Q: A lone histidine sits among the loop residues of this site on a PTS EIIA type-2 domain-containing protein from Devosia. What does a nanobody need to bind there?

The target is: MNIAELLRPENVLVDLDASSKPQLLQQLAERAARATGLDQAAVFNGLSHRETLGSTGIGQGIAIPHSAPAGLATPFALLARTTRPVEFDAVDDRPVDLVFLLLSPADRTSHLKALSVVSRQLRSAGVTERLRRARTAAEMYAAMTGE

The starting nanobody is: QVQLQESGGGLVQPGGSLRLSCAASGFTILLGKMYWVRQAPEKGLEWVSTIFAFFFFTYYKDSVKGRFTVSRDNAKNTLYLQMNSLKPEDAAQYYCAKKLGNLDGKPRGPLDFDYRGQGTQVTVSS

Predicted starting complex, target first:
Amino acid sequence: MNIAELLRPENVLVDLDASSKPQLLQQLAERAARATGLDQAAVFNGLSHRETLGSTGIGQGIAIPHSAPAGLATPFALLARTTRPVEFDAVDDRPVDLVFLLLSPADRTSHLKALSVVSRQLRSAGVTERLRRARTAAEMYAAMTGE
Amino acid sequence: QVQLQESGGGLVQPGGSLRLSCAASGFTILLGKMYWVRQAPEKGLEWVSTIFAFFFFTYYKDSVKGRFTVSRDNAKNTLYLQMNSLKPEDAAQYYCAKKLGNLDGKPRGPLDFDYRGQGTQVTVSS
């Protein structure tokens, strides 16, 4: 599996404006709900519940919020760069400016594989440097997918 | 009802190895972050390593990097710390710990854990 199978170009946001972790999660849920037809509150609650088990901020300004909402038939992914760093309770206490949202069907096996691929890409210094320097959603998409 | 129980400590010579275990109950280690910390006599608590078990990301204090390795056994809900090339300065009571998530995103102190076991003693004799 590769990133281009998970992430579509229309689901890349260059300048997501959020002032807090709850607001960031709410905006991610709103956009995911619009794209998937899922209930926005259910998506937000799933993401928030997952965060209470331990932050999905994996360090170096990166977070991978994820959930397996009921009623999702195929995976949904969204890549965002925030306009300013957001406090996210990350493992290294660094605020987050790069976010990859992943929603998966209730099948946990494919969810783990997708998260592994995404996290490996986002820990590559060349990739994150390009993502932070990108001026357009197309440039961010190319940086994330290796195009 | 989160419980953490460490075992596997003991006496080793410098350069020796030990493998510590941390058995967890009341939650699954796969879904959260787990920490190894240590405390030498009359010293404060010191961070040793973090594992983000879902992604299998591992982070280490610089002084143990390359010598210590964290792993887990999801079926046994158990975290491990393999300690190789032990030095006298590694002698300490070792704890595994868990920090619950913070929805407001505000930073917590690096050693502000919600749960910690009773620990296991590692002694390195010259």

A: That is target His66, which lies against the binder's Phe54 and Phe55, with each chain numbered sequentially. All the structures and effects here are computed predictions, untested by experiment. Each mutant is compared with the template, the best design so far.

Q: In the binder's CDR2, Phe57 rests against target Ile58, Ser119 and Arg123. What does Phe57Ile do?

A: It is predicted to strengthen binding, and this mutant becomes the template. Isoleucine keeps the Ile58 and Arg123 contacts and gives up Ser119, so a smaller, branched side chain may fit more comfortably.

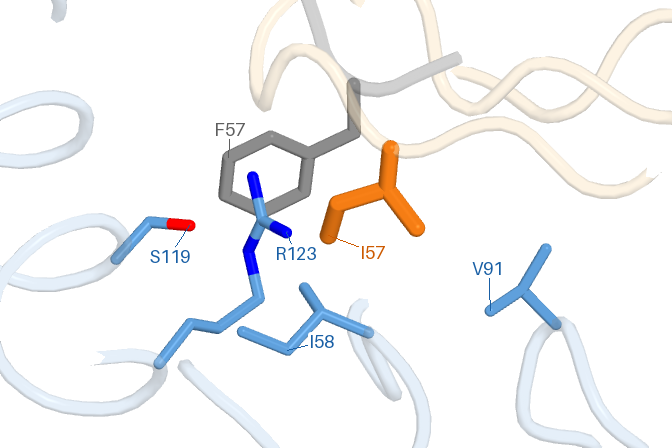
Phe57Ile near target Ile58, Ser119 and Arg123, with the old side chain gray, the new orange and target residues blue. Here and below, any dashes link polar atoms that lie close in one sampled model; the text follows the consensus of the predictions, so the two can differ.

Q: What about Lys33Arg/Ala53Gly/Lys106Pro? Lys33 in CDR1 forms a salt bridge with target Asp89, Ala53 has no stable partner, and Lys106 grazes target Glu87 and Asp89.

A: Binding is predicted to weaken sharply. No reliable pose emerges, so contacts cannot explain why, though glycine and proline could both alter loop shape.

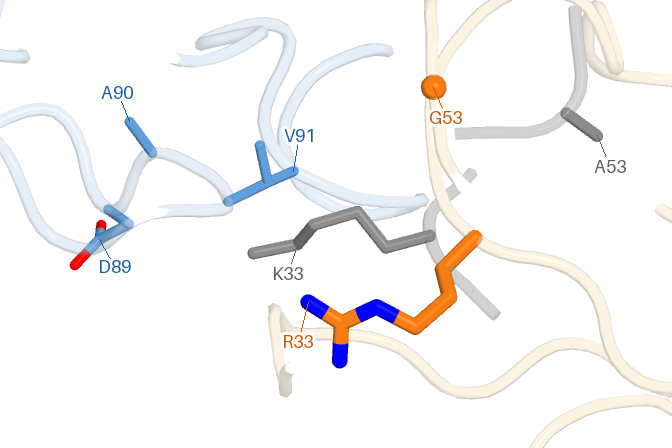
Lys33Arg and Ala53Gly with target Asp89, Ala90 and Val91.

Q: And Phe55Arg/Tyr59Ile/Leu103Ser? Phe55 nestles among target Ile58, Ile64, Leu115 and Ser119, Tyr59 meets target Val91 and Asp92, and Leu103 meets target Ser48 and Thr52.

A: These are predicted to diminish binding greatly, leaving no dependable pose. A charge in Phe55's largely hydrophobic pocket is a plausible cause, but the other substitutions also remove packing surface.

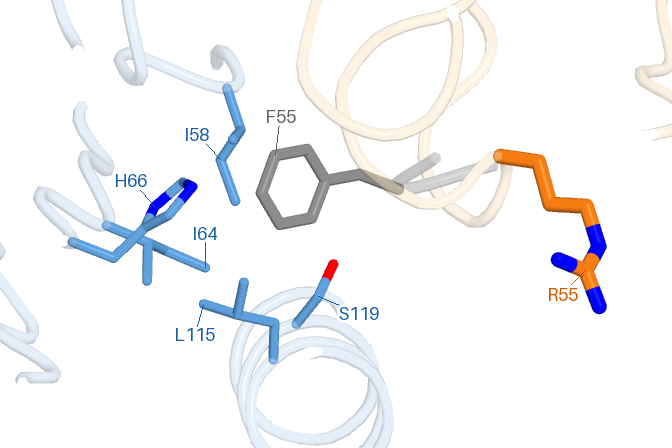
Phe55Arg with target Ile58, Ile64, His66 and Leu115.

Q: Gly101 in CDR3 hydrogen-bonds to target Thr52, backbone to backbone. How does Gly101Asn fare?

A: This substitution alone is predicted to weaken binding severely, and the complex cannot be modelled with confidence. The close backbone approach may favor glycine's small size or flexibility.

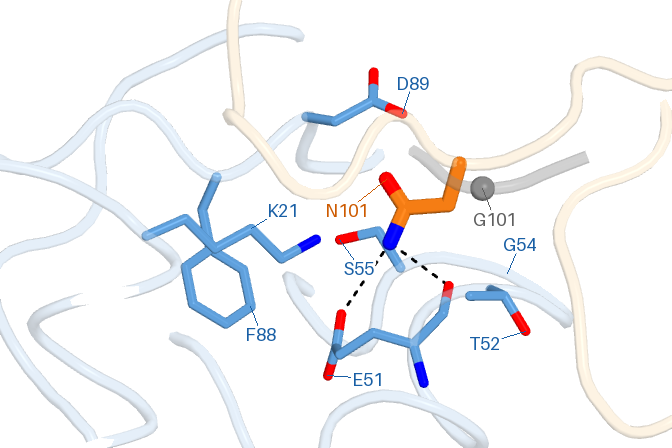
Gly101Asn with target Glu51, Thr52 and Gly54.

Q: What happens with Tyr59Gln/Gly105Met/Lys106Val? Tyr59 lies against target Val91 and Asp92, Gly105 bonds to the backbone of target Phe88 and Asp89, and Lys106 makes only glancing contact.

A: The trio is predicted to diminish binding steeply, with no trustworthy pose to inspect. Disturbed backbone pairing at 105 could contribute, as could losing the ring at 59.

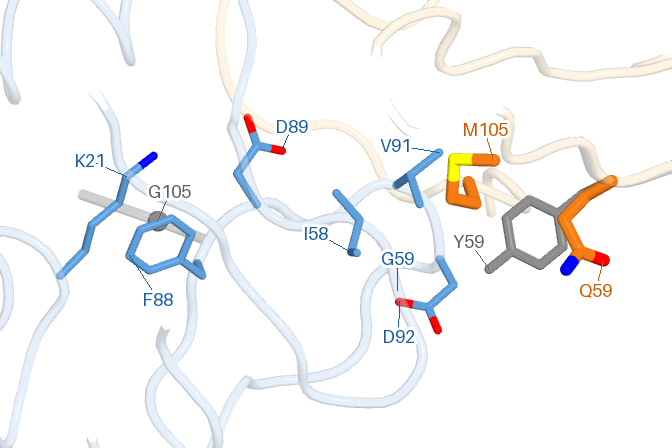
Gly105Met and Tyr59Gln, laid onto the template's pose, with target Ile58, Phe88, Asp89 and Val91.

Q: Pro107 in CDR3 touches target Asp93. Does Pro107Arg matter?

A: Predicted binding is essentially unchanged, so the template stays. Arginine touches Asp93 without forming a salt bridge, and binder Gly105 loses its bond to target Phe88. A nearby opposite charge is apparently not enough.

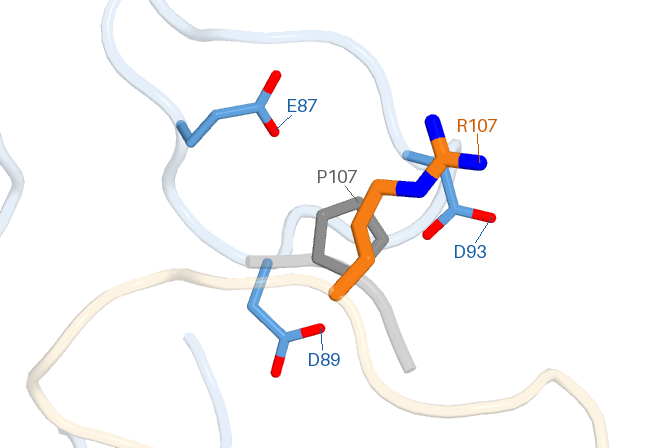
Pro107Arg with target Glu87, Asp89 and Asp93.

Q: What of Lys33Arg/Thr50Phe/Asp104Glu? Lys33 pairs with target Asp89, Thr50 skims target Val91, and Asp104 skims target Lys21 and Glu87.

A: Binding is predicted to stay about level, and the mutant is set aside. Arg33 keeps the salt bridge and Glu104 remains peripheral. Phe50 gains packing against Val91 while binder Tyr59 loses it, perhaps an even trade.

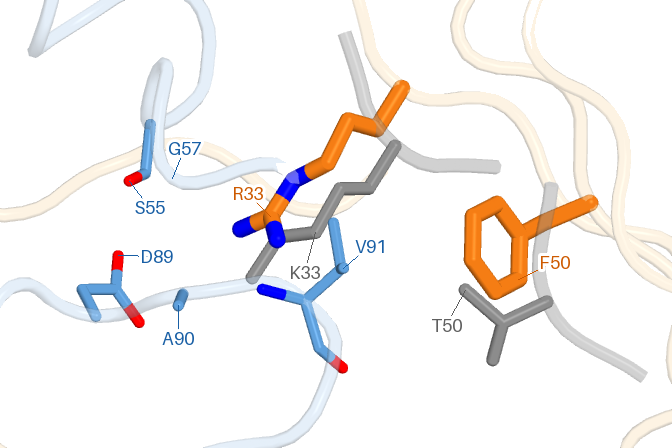
Lys33Arg and Thr50Phe with target Asp89 and Val91.

Q: And Lys33Phe/Phe52Leu/Gly105Tyr? Lys33 and Gly105 both bond to target Asp89, while Phe52 covers target Ser55, Thr56, Ile58 and Val91.

A: Together they are predicted to weaken binding drastically. There is no convincing pose, though disrupting both links to Asp89 at once could be costly.

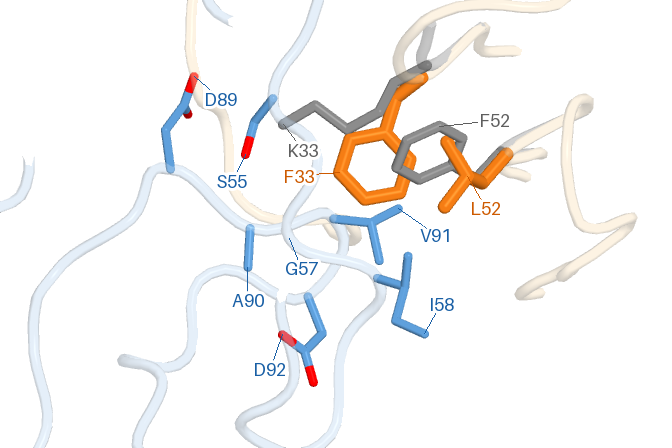
Phe52Leu and Lys33Phe, laid onto the template's pose, with target Ile58, Asp89 and Val91.

Q: How about Lys33Arg/Phe54Glu/Leu100Phe? Lys33 holds target Asp89, Phe54 leans on target Leu112, Leu115 and Ser116, and Leu100 brushes target Thr52 and Asp89.

A: This mutant is predicted to boost binding greatly and becomes the template. Glu54 forms a salt bridge with target Arg50 and a hydrogen bond with target His66, while still touching Leu115. Phe100 packs against target Leu53, and Arg33 bonds to Asp89's backbone. Glutamate plausibly satisfies polar partners that a phenyl ring cannot, but no substitution can be credited alone.

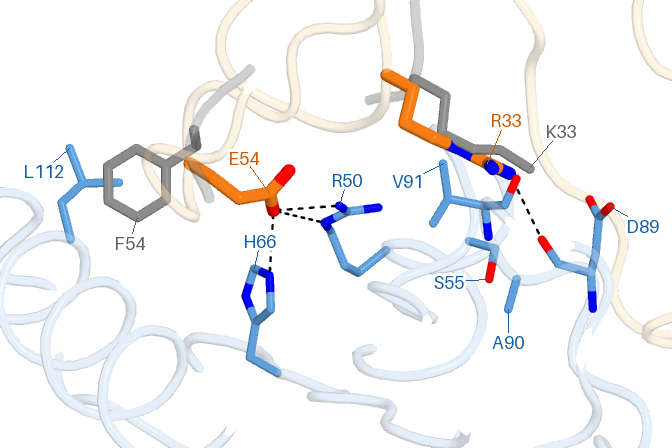
Phe54Glu and Lys33Arg with target Arg50, His66 and Asp89.

Q: Gly105 still pairs with the backbone of target Phe88 and Asp89. What does Gly105Gln do?

A: It is predicted to diminish binding. Gln105 finds no lasting contact, and binder Asn102 loses its bond to target Lys21. A side chain here probably keeps CDR3 from lying close to the target loop.

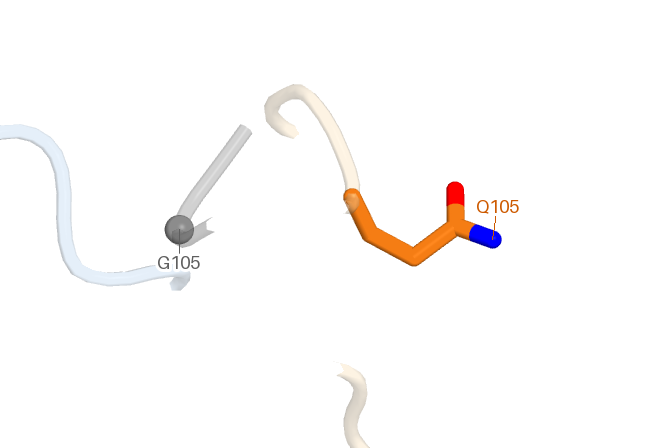
Gly105Gln, with the template laid onto the new pose and no target residue near enough to draw.

Q: And Gly32Trp/Phe52Glu/Phe56Gln? Gly32 grazes target Arg50, Leu53 and Gly54, Phe52 sits on target Gly57, Ile58 and Val91, and Phe56 touches target Ser116.

A: Binding is predicted to weaken by a wide margin. Trp32 reaches Leu53, but binder Leu31 loses both that residue and Arg50. Glu52 hardly engages, and Gln56 has no steady partner. Crowding in CDR1 and a charge on a hydrophobic patch are both possible causes.

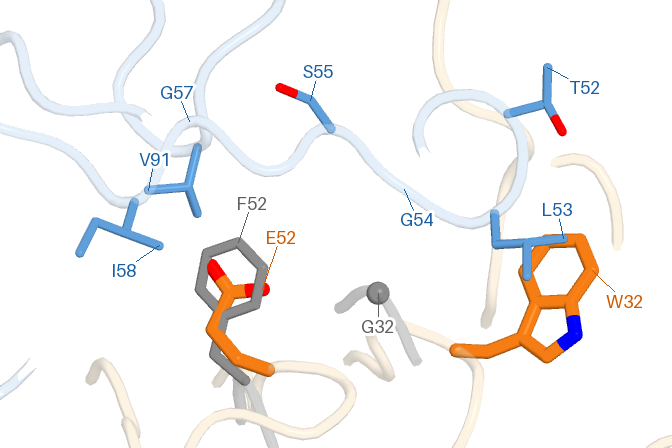
Phe52Glu and Gly32Trp with target Leu53, Ile58 and Val91.

Q: Lys99 in CDR3 only skims target Leu53 and Gly54. What about Lys99Arg?

A: The prediction is for little change, and the template stands. Arg99 gains a salt bridge with target Asp89, which may add little because binder Arg33 and Gly105 already engage that residue.

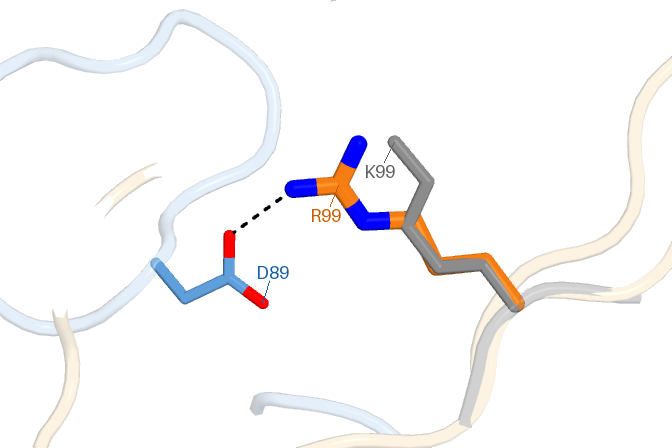
Lys99Arg with target Asp89.

Q: What comes of Arg33Ser/Gly101Leu/Gly105Ser? Arg33 contacts target Asp89 and Val91, and the glycines bond to the backbone at target Thr52, Phe88 and Asp89.

A: The set is predicted to weaken binding. Ser33 bonds instead to the backbone of target Leu53, and Ser105 disengages. Leu101 keeps the Thr52 bond and adds packing, so a side chain can fit there, and the cost may lie more at 105.

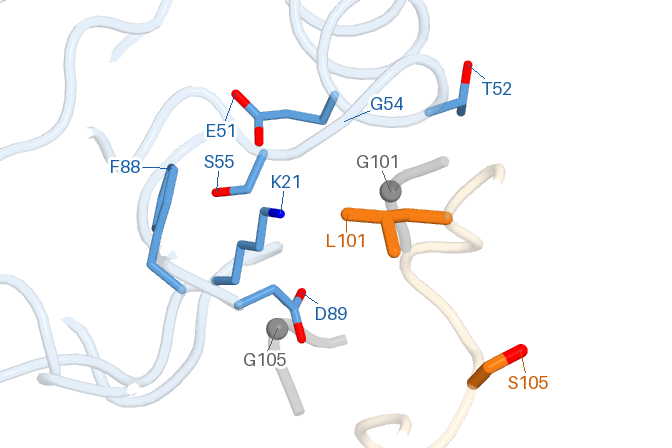
Gly101Leu and Gly105Ser with target Thr52, Phe88 and Asp89.

Q: And Arg33Gln alone, given arginine's contacts with target Asp89 and Val91?

A: Binding is predicted to hold roughly steady, so arginine stays. Gln33 touches target Gly54 and bonds to the backbone of target Ser55, suggesting that another polar contact can stand in for the positive charge.

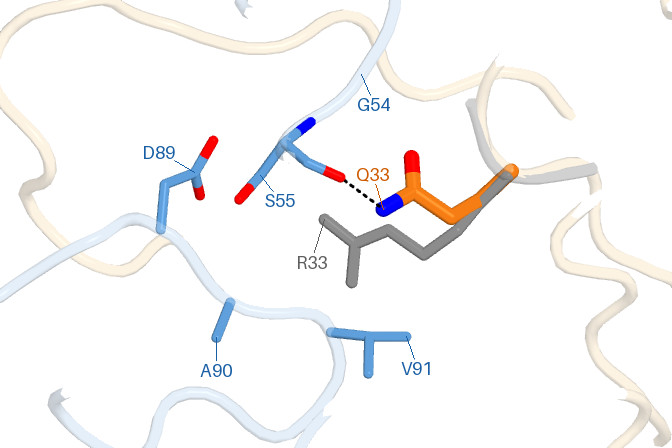
Arg33Gln with target Gly54, Ser55 and Asp89.

Q: How does Phe52Leu/Gly101Lys/Asp104Ser compare? Phe52 covers target Gly57, Ile58 and Val91, Gly101 bonds to target Thr52, and Asp104 brushes target Lys21, Pro22 and Glu87.

A: It is predicted to diminish binding. Leu52 retains Ile58 and Val91, Ser104 makes no stable contact, and Lys101 exchanges the Thr52 bond for packing against target Glu51. That lost backbone bond is a reasonable suspect.

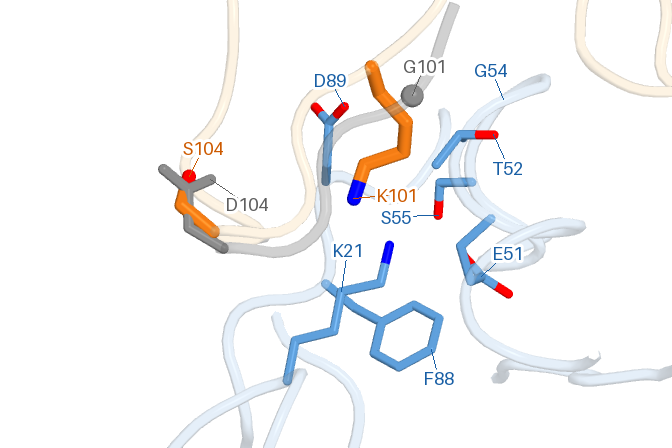
Gly101Lys and Asp104Ser with target Lys21, Glu51 and Thr52.

Q: What about Leu31Tyr/Phe52Leu/Phe56Asp? Leu31 touches target Arg50 and Leu53, Phe52 covers the patch around target Ile58, and Phe56 meets target Ser116.

A: The combination is predicted to strengthen binding and becomes the template. Tyr31 keeps leucine's partners and also reaches target His66, while Leu52 holds only Ile58 and Asp56 scarcely meets Ser116. Tyrosine's longer reach may outweigh the lost packing, although its effect is not isolated.

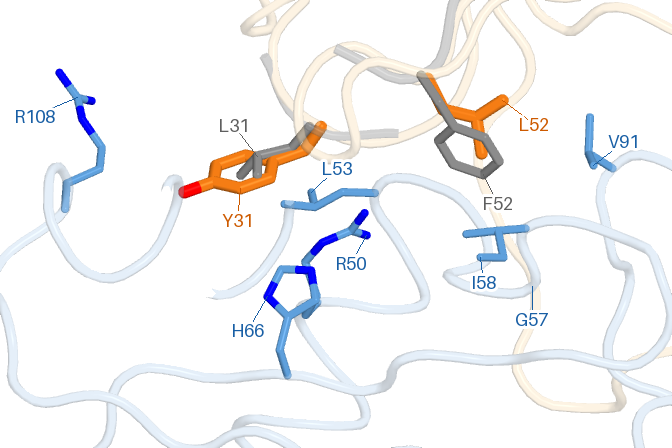
Leu31Tyr and Phe52Leu with target Arg50, Leu53, Ile58 and His66.

Q: Which design ranks best overall?

A: That one. Relative to the start it carries Leu31Tyr/Lys33Arg/Phe52Leu/Phe54Glu/Phe56Asp/Phe57Ile/Leu100Phe, which together are predicted to boost binding greatly, with a confidently modelled interface.

Its sequence is: QVQLQESGGGLVQPGGSLRLSCAASGFTILYGRMYWVRQAPEKGLEWVSTILAEFDITYYKDSVKGRFTVSRDNAKNTLYLQMNSLKPEDAAQYYCAKKFGNLDGKPRGPLDFDYRGQGTQVTVSS

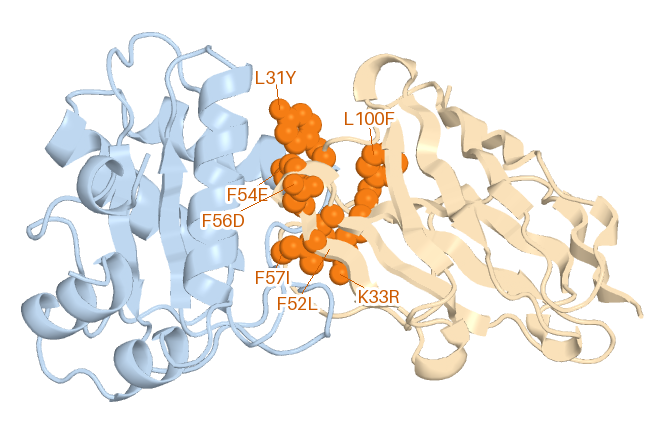
The final complex, with the target pale blue, the binder pale orange and side chains that differ from the start as orange spheres.

Q: So what does this target want from a binder?

A: Around target Arg50 and His66, the predictions favor glutamate at binder position 54 and tyrosine at 31, with phenylalanine at 100 against target Leu53, though each arrives alongside other substitutions. They also favor a hydrophobic CDR2 face around target Ile58, made of binder Phe55, Ile57, Tyr59 and leucine or phenylalanine at 52. Binder position 33, near target Asp89, suits a long polar side chain such as arginine or glutamine.

CDR3 does best with glycines at 101 and 105, pairing its backbone with target Thr52, Phe88 and Asp89. The predictions disfavor replacing either glycine and, less certainly, placing charges at binder positions 52 or 55. Extra arginines at 99 or 107 bring no clear predicted gain.